A phenylalanine on a strand of the target lay at the heart of the binding site, with a methionine nearby and a run of acidic residues to one side. The target was the ferredoxin component of the naphthalene 1,2-dioxygenase system from Pseudomonadota, and its partner was a 68-residue minibinder. Every structure and binding outcome described here was computed, and none was measured.

Target sequence: MTQWLDAAALDDIEDEDVMRFDHAGHTYAIYRVDGHVYASDGLCTHEHVHLSDGFVMGHVIECPKHNGRFDIRDGRPLCAPVCEKLKTYPAKVADGRILIEV

Starting binder: QLRLTREGFEVMMRRFAYSPEKRRRYERAAREAGLPVDSPEALLYFLQKDRPSLLRKFRAQFPQFFRQ

The two are predicted to dock like this:
């Protein structure tokens, strides 16, 4: 069973940036890139650091420790040889709000 | 008065390589302000004006690239 959560106002996040959203004991990362929004688990899969403290570069999120890069759109790891895939969630904008389906 | 080092400029510009749109916006902003696009001063101006959250994160992670 899934539900849509109201995570933030669109205006709370700069274009090509990321912010933290916490809900029910779970941390998410919310991205804004080229007028689109995306969502993932908030912790990097191999360092347990917050991706919201990292750098967005196009559709790439770089972990703040420079150890991991992921494609924001599907969570695909861009580090060789091994990084665990980042879980992503559907996201959309409705009435100026960013909603994510968890 | 906050200053960005040459090394900090180069680090950020390498990240702009992943974002042609951000690089174009930066270059336009620098030219409109009359600042050389290859200058730490132009980049700092752009970050302060257009990307304050990015500046905050960059400064927090790399304080050695900033001087007052």
């Amino acid at each position: 069973m899934t539900q849509w959560l109201d995570a933030a106002a669109l205006d709370d996040i700069e274009d090509e940036d990321v912010m933290r959203f916490d809900h029910a004991g779970h941390t998410y990362a919310i991205y804004r890139v080229d007028g689109h929004v995306y969502a993932s688990d908030g912790l990097c899969t191999h360092e347990h650091v917050h991706l919201s403290d990292g750098f967005v570069m196009g559709h790439v999120i770089e972990c703040p420790k420079h150890n991991g890069r992921f494609d924001i759109r599907d969570g695909r790891p861009l580090c060789a040889p091994v990084c665990e895939k980042l879980k992503t969630y559907p996201a959309k904008v409705a009435d100026g709000r960013i909603l994510i389906e968890v | 008065q906050l200053r960005l080092t040459r090394e900090g400029f180069e680090v950020m510009m390498r990240r702009f390589a992943y974002s042609p749109e951000k690089r174009r916006r930066y270059e336009r902003a620098a030219r409109e302000a009359g600042l050389p696009v290859d200058s730490p001063e132009a980049l700092l101006y752009f970050l302060q004006k257009d990307r304050p959250s990015l500046l905050r994160k960059f400064r927090a992670q790399f304080p050695q690239f900033f001087r007052q």

In the starting model, binder Leu54, Lys57, Phe58, Gln61 and Phe62 gathered around that phenylalanine, Phe55. Binder Arg15 and Tyr18 lay against target Met57, while binder Ser19, Lys22 and Arg51 through Ser53 met the target's acidic run, Glu14 through Asp17. Each mutant was made from the working design, the best sequence up to that point, and compared with it.

Lys22Asn was expected to leave binding about as it was. The lysine, in binder helix 2, had rested against target Glu16 and formed a salt bridge with it. Asparagine offered a hydrogen bond instead, which suggested that the charge pair was dispensable. The mutation was not kept.

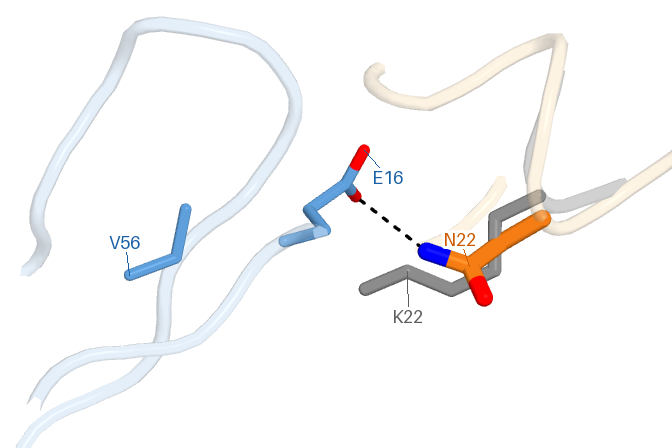
Lys22Asn is shown with target Glu16 and Val56, with the old side chain in gray, the new one in orange and target residues in blue. Only one of the repeated predictions is pictured each time, with dashes for its possible hydrogen bonds; some don't hold up in repeat predictions, and the text doesn't count them.

With Ser53Val, binding would probably have been severely compromised. The serine, early in binder helix 4, had touched target Glu14, hydrogen-bonded to it through the backbone, and also hydrogen-bonded to target Asp17. The mutant could not be placed reliably on the target, perhaps because valine has no hydroxyl to offer the aspartate. Serine stayed.

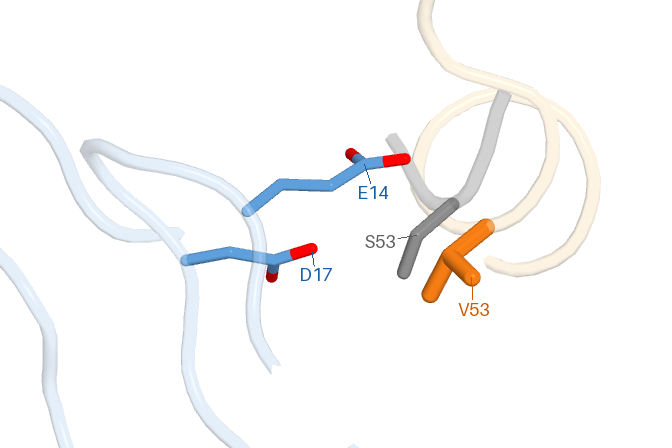
Ser53Val is shown with target Glu14 and Asp17.

After Lys57Gly, the binder was predicted to hold the target far more loosely than the working design did. This helix 4 lysine had formed a salt bridge with target Asp17, hydrogen-bonded to the backbone of target Ser52 and leaned on target Phe55. Glycine removed the whole side chain and may also have loosened the helix. No dependable complex emerged, and the mutant was dropped.

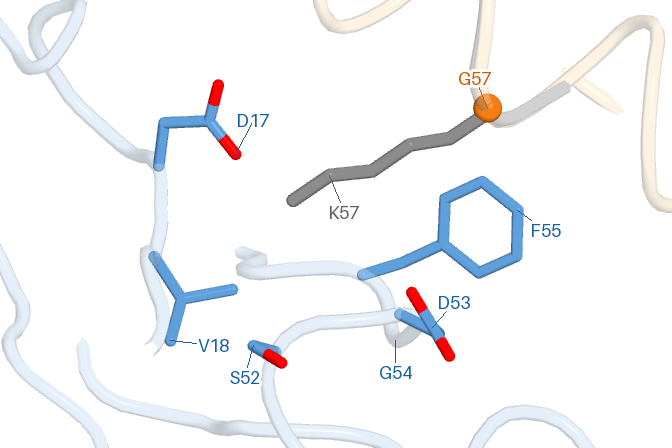
Lys57Gly is laid onto the earlier design's pose, near target Asp17, Ser52 and Phe55.

Predicted binding after Phe58Pro was, tentatively, reduced. Proline still touched target Phe55, as the aromatic ring had, but the binder shifted. Among other changes, binder Lys22 and Arg51 lost their salt bridges to target Glu16 and Glu14, respectively, and binder Arg14 approached the like charge of target Arg69. Proline may have distorted helix 4, and it was not retained.

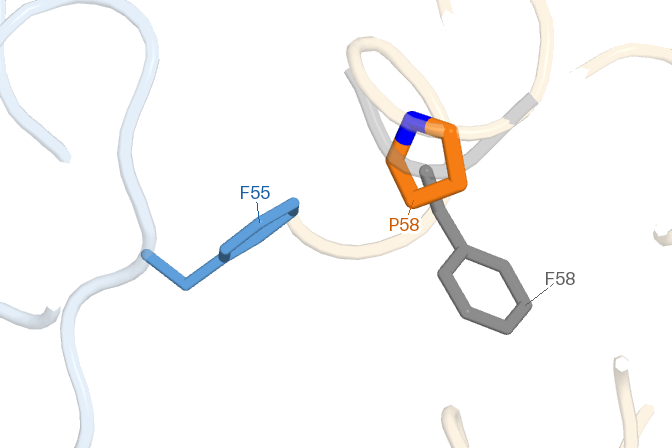
Phe58Pro is shown beside target Phe55.

Lys57Arg was expected to weaken binding greatly. Although the positive charge remained, the model found no trustworthy arrangement to replace the lysine's contacts with target Asp17, Ser52 and Phe55. The broad guanidinium group may have fitted poorly where a compact amino group had sat. The working design kept its lysine.

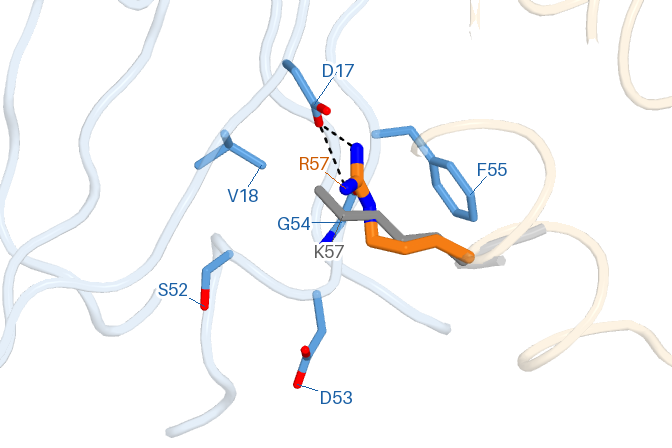
Lys57Arg is shown with target Asp17, Ser52 and Phe55.

Lys22Ile would probably have left binding essentially untouched. The salt bridge to target Glu16 disappeared, and isoleucine only grazed that residue and target Met57. Elsewhere, binder Arg15 gained packing against target Phe55, and binder Tyr18 against target Arg69, which may have offset the loss. The mutation was not adopted.

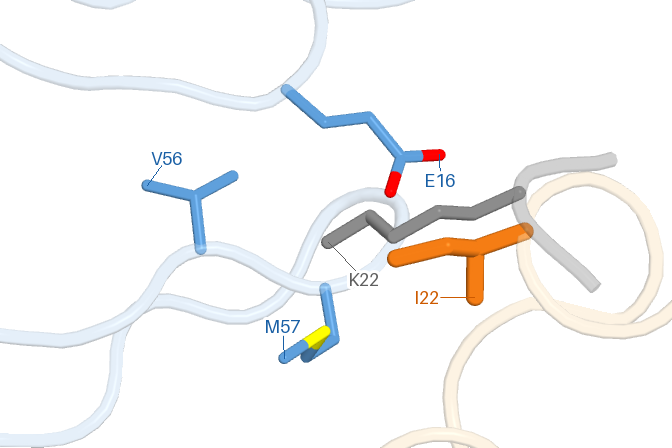
Lys22Ile is shown with target Glu16 and Val56.

After Lys57Val, the modelled binder held on much more loosely than the working design. Short, branched and nonpolar, valine could supply neither the salt bridge to target Asp17 nor the hydrogen bond to the target backbone. The mutant had no convincing bound position and was set aside.

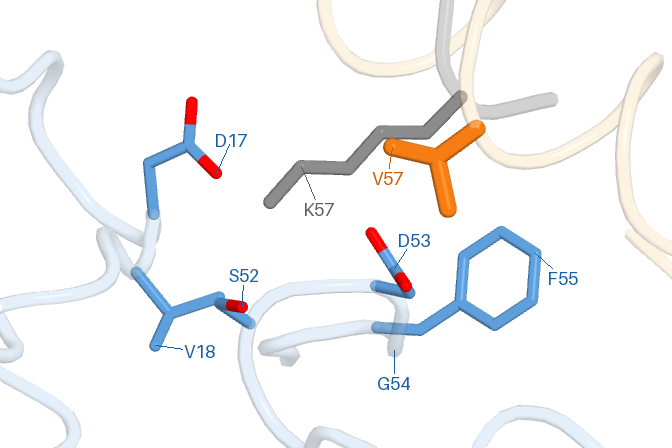
Lys57Val is shown with target Asp17, Ser52 and Phe55.

Computed binding after Lys57Ile was, tentatively, much reduced. Again the binder's placement was uncertain. Isoleucine offered more hydrocarbon than valine, but nonpolar bulk near target Phe55 apparently could not replace lysine's reach and charged tip. The working design stood.

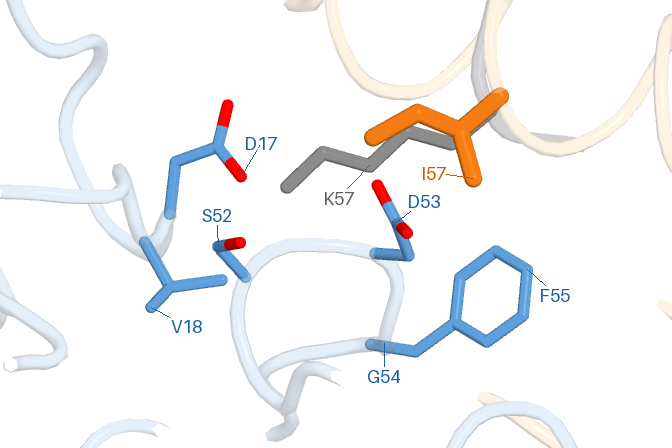
Lys57Ile is laid onto the earlier design's pose, near target Asp17, Ser52 and Phe55.

Lys22Met was expected to improve binding, and the mutant became the working design. Methionine gave up the salt bridge to target Glu16 but continued to lie against it, while binder Arg51 lost a hydrogen bond to the backbone of target Asp15. A flexible, uncharged chain may have preserved packing that asparagine and isoleucine could not, without the cost of partly burying a charge.

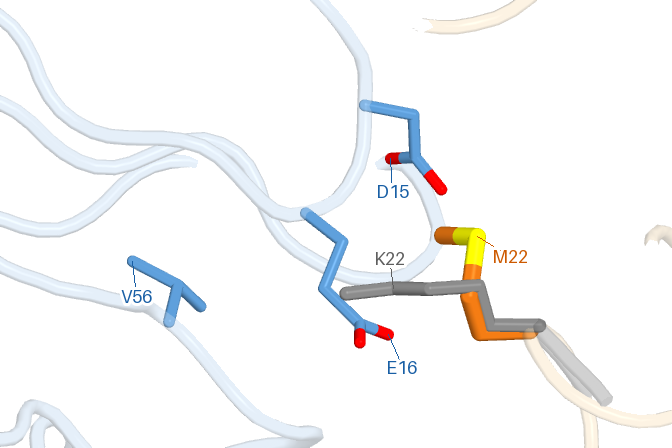
Lys22Met is shown with target Asp15, Glu16 and Val56.

With Lys57Asp, binding would probably have been badly compromised. In the new working design, the lysine paired with target Asp17, rested on target Asp53 and hydrogen-bonded to the backbone of target Gly54. Aspartate brought a negative charge toward those acids, which plausibly repelled it. No reliable complex was found, and the mutation was discarded.

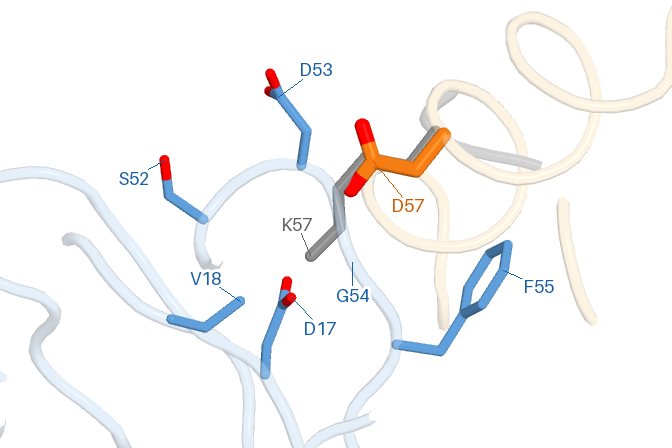
Lys57Asp is shown with target Asp17, Asp53 and Gly54.

After Gln61Asp, the binder's predicted grip was looser than that of the working design. The helix 4 glutamine had contacted target Phe55 and Pro64 and hydrogen-bonded to the proline's backbone. Aspartate kept the Phe55 contact but bonded to the backbone of target Lys65 instead, and binder Tyr18 lost its hydrogen bond to target Arg69. The shorter, charged side chain seemed a poorer match, so glutamine stayed.

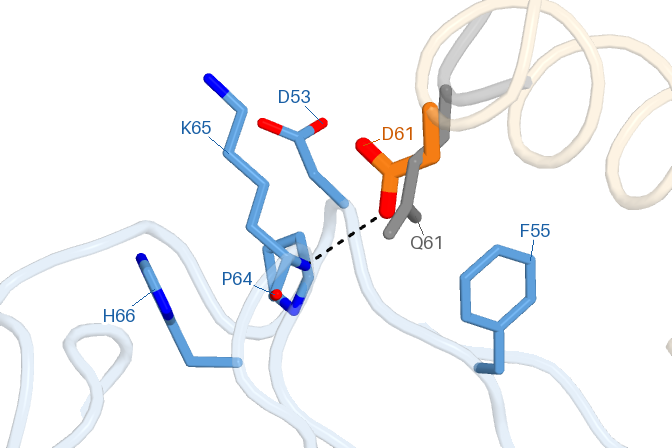
Gln61Asp is shown with target Phe55, Pro64 and Lys65.

Modelled binding after Phe58Leu was, tentatively, reduced. Both side chains lay against target Phe55, so the contacts alone did not explain the difference. Together with the proline result, it suggested that a broad aromatic ring suited this spot, and phenylalanine was retained.

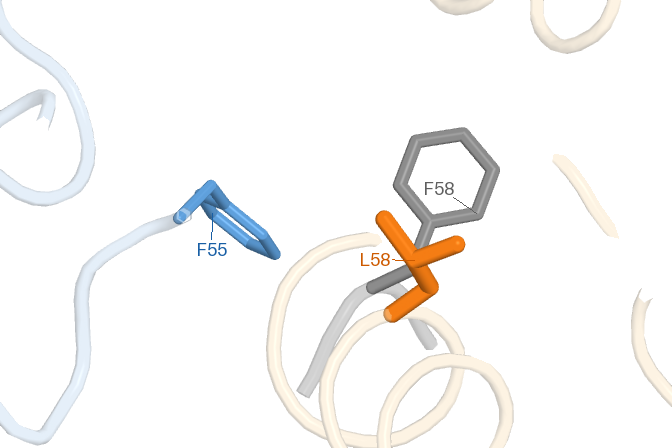
Phe58Leu is shown beside target Phe55.

Glu21Arg was expected to strengthen binding and was carried forward. The glutamate, in binder helix 2, had made no lasting contact with the target. Arginine formed salt bridges with target Asp15, Glu16 and Asp34 and rested against the last of these, while binder Arg25 gained a salt bridge to target Asp15. Reversing the charge apparently let this helix make use of an acidic surface.

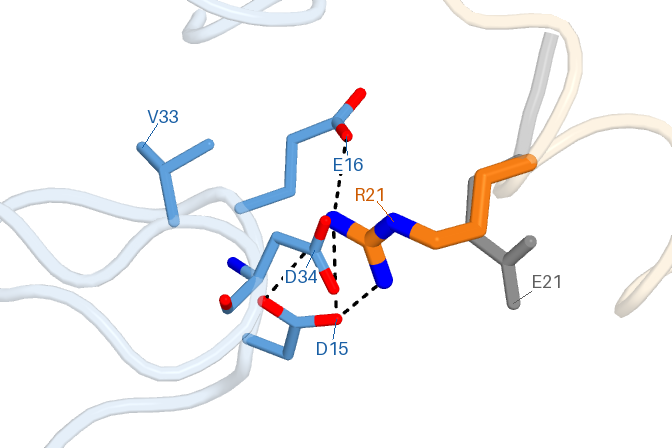
Glu21Arg is shown with target Asp15, Glu16 and Asp34.

With Tyr18Ile, binding would probably have stayed much the same. Isoleucine preserved this helix 1 position's contact with target Met57 but lost the hydrogen bond to target Arg69, and binder Ser19 gained packing against Met57. The hydrogen bond seemed either minor or compensated. Tyrosine remained in the working design.

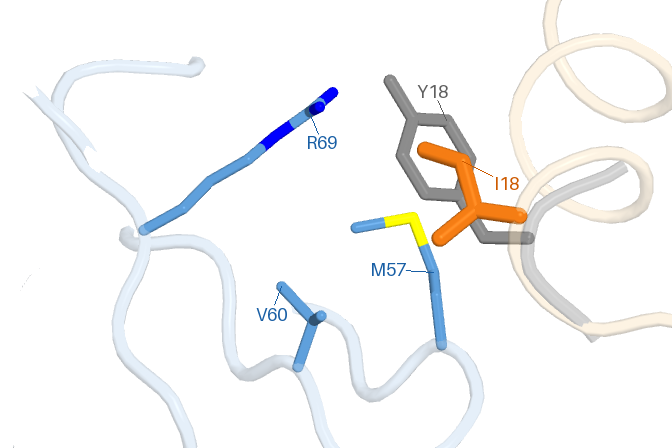
Tyr18Ile is shown with target Met57, Val60 and Arg69.

After Met22Arg, the binder was predicted to hold on far more loosely than the working design. Arginine kept methionine's packing against target Glu16 and added a salt bridge to it, along with hydrogen bonds to the backbones of target Glu16 and Val56. These contacts did not explain the loss. Burying a bulky charge beside binder Arg21 and Arg25 was one possible cost. Methionine stayed.

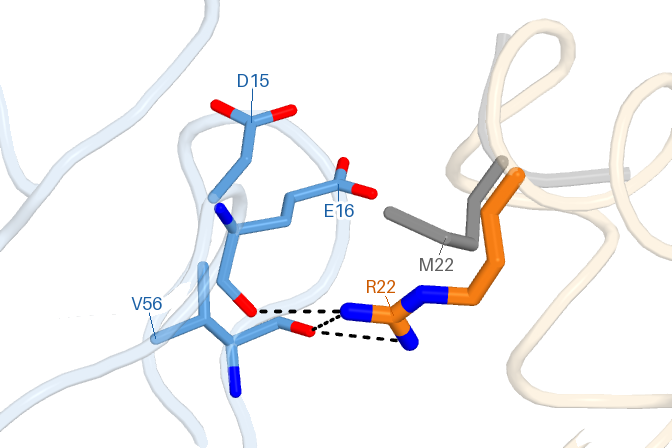
Met22Arg is shown with target Asp15, Glu16 and Val56.

Predicted binding after Arg51Lys was, tentatively, improved, and the mutation joined the working design. From a binder loop, arginine had formed salt bridges with target Glu14 and Asp17 and a hydrogen bond to the backbone of target Glu16. Lysine gave up only the Asp17 bridge and added a bond to the backbone of target Asp15. Binder Phe16, Ser19 and Met22 also settled against target Met57 as binder Tyr18 left it, so the gain may have come partly from repacking elsewhere.

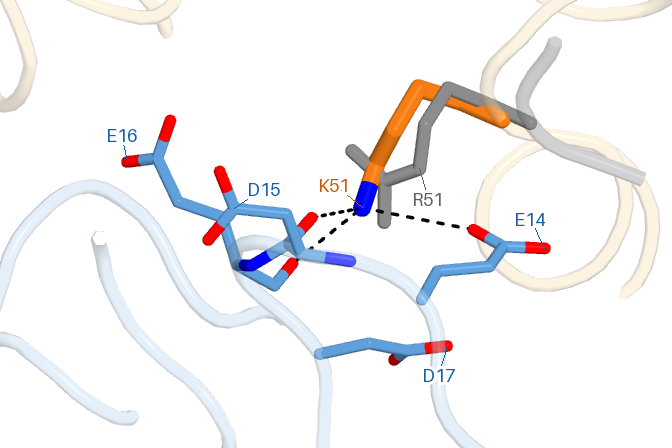
Arg51Lys is shown with target Glu14, Asp15, Glu16 and Asp17.

Tyr26Phe was expected to leave binding about as it stood. Neither side chain at this helix 2 position made a persistent contact with the target, so the hydroxyl presumably mattered little to the interface. The mutation was not kept.

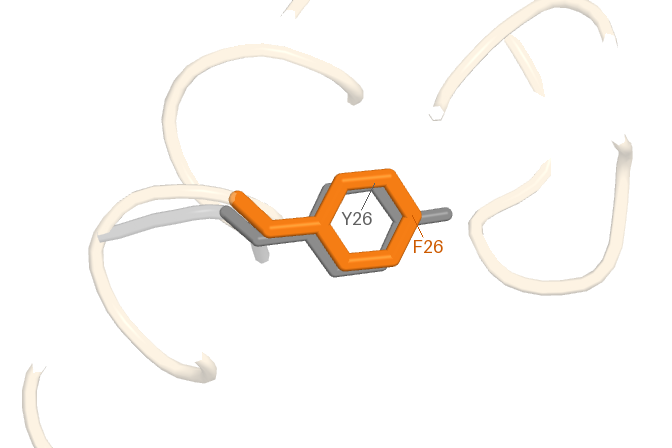
Tyr26Phe is shown with no target residue close enough to be drawn.

The best design overall was Glu21Arg/Lys22Met/Arg51Lys. It was predicted to bind far better than the starting binder, and its interface was modelled with confidence.

Final binder: QLRLTREGFEVMMRRFAYSPRMRRRYERAAREAGLPVDSPEALLYFLQKDKPSLLRKFRAQFPQFFRQ

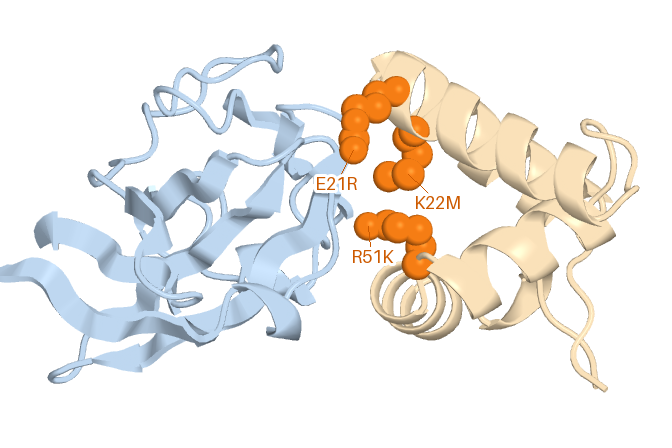
The whole final complex is shown with the target in pale blue, the binder in pale orange and the side chains of Glu21Arg/Lys22Met/Arg51Lys as orange spheres.

Taken together, the predictions favored a binder that covered target Phe55 and Met57 while presenting positive charges and hydrogen-bond donors to the acidic run. Binder helix 4 carried much of the interface. It needed lysine at 57 and serine at 53, both engaging target Asp17, and it did best with an aromatic ring at 58 and glutamine at 61 against target Phe55. Around this core, the models preferred binder arginine at 21 facing the acids, lysine at 51 along the target backbone, and flexible, uncharged methionine at 22. Binder positions 18 and 26 each tolerated the nonpolar replacement tried.

The predictions argued against replacing binder Lys57, even with arginine, and against valine at 53, proline or leucine at 58, aspartate at 61 and arginine at 22. Even on this acidic surface, positive charge improved predicted binding only when the position and the shape of the side chain suited it.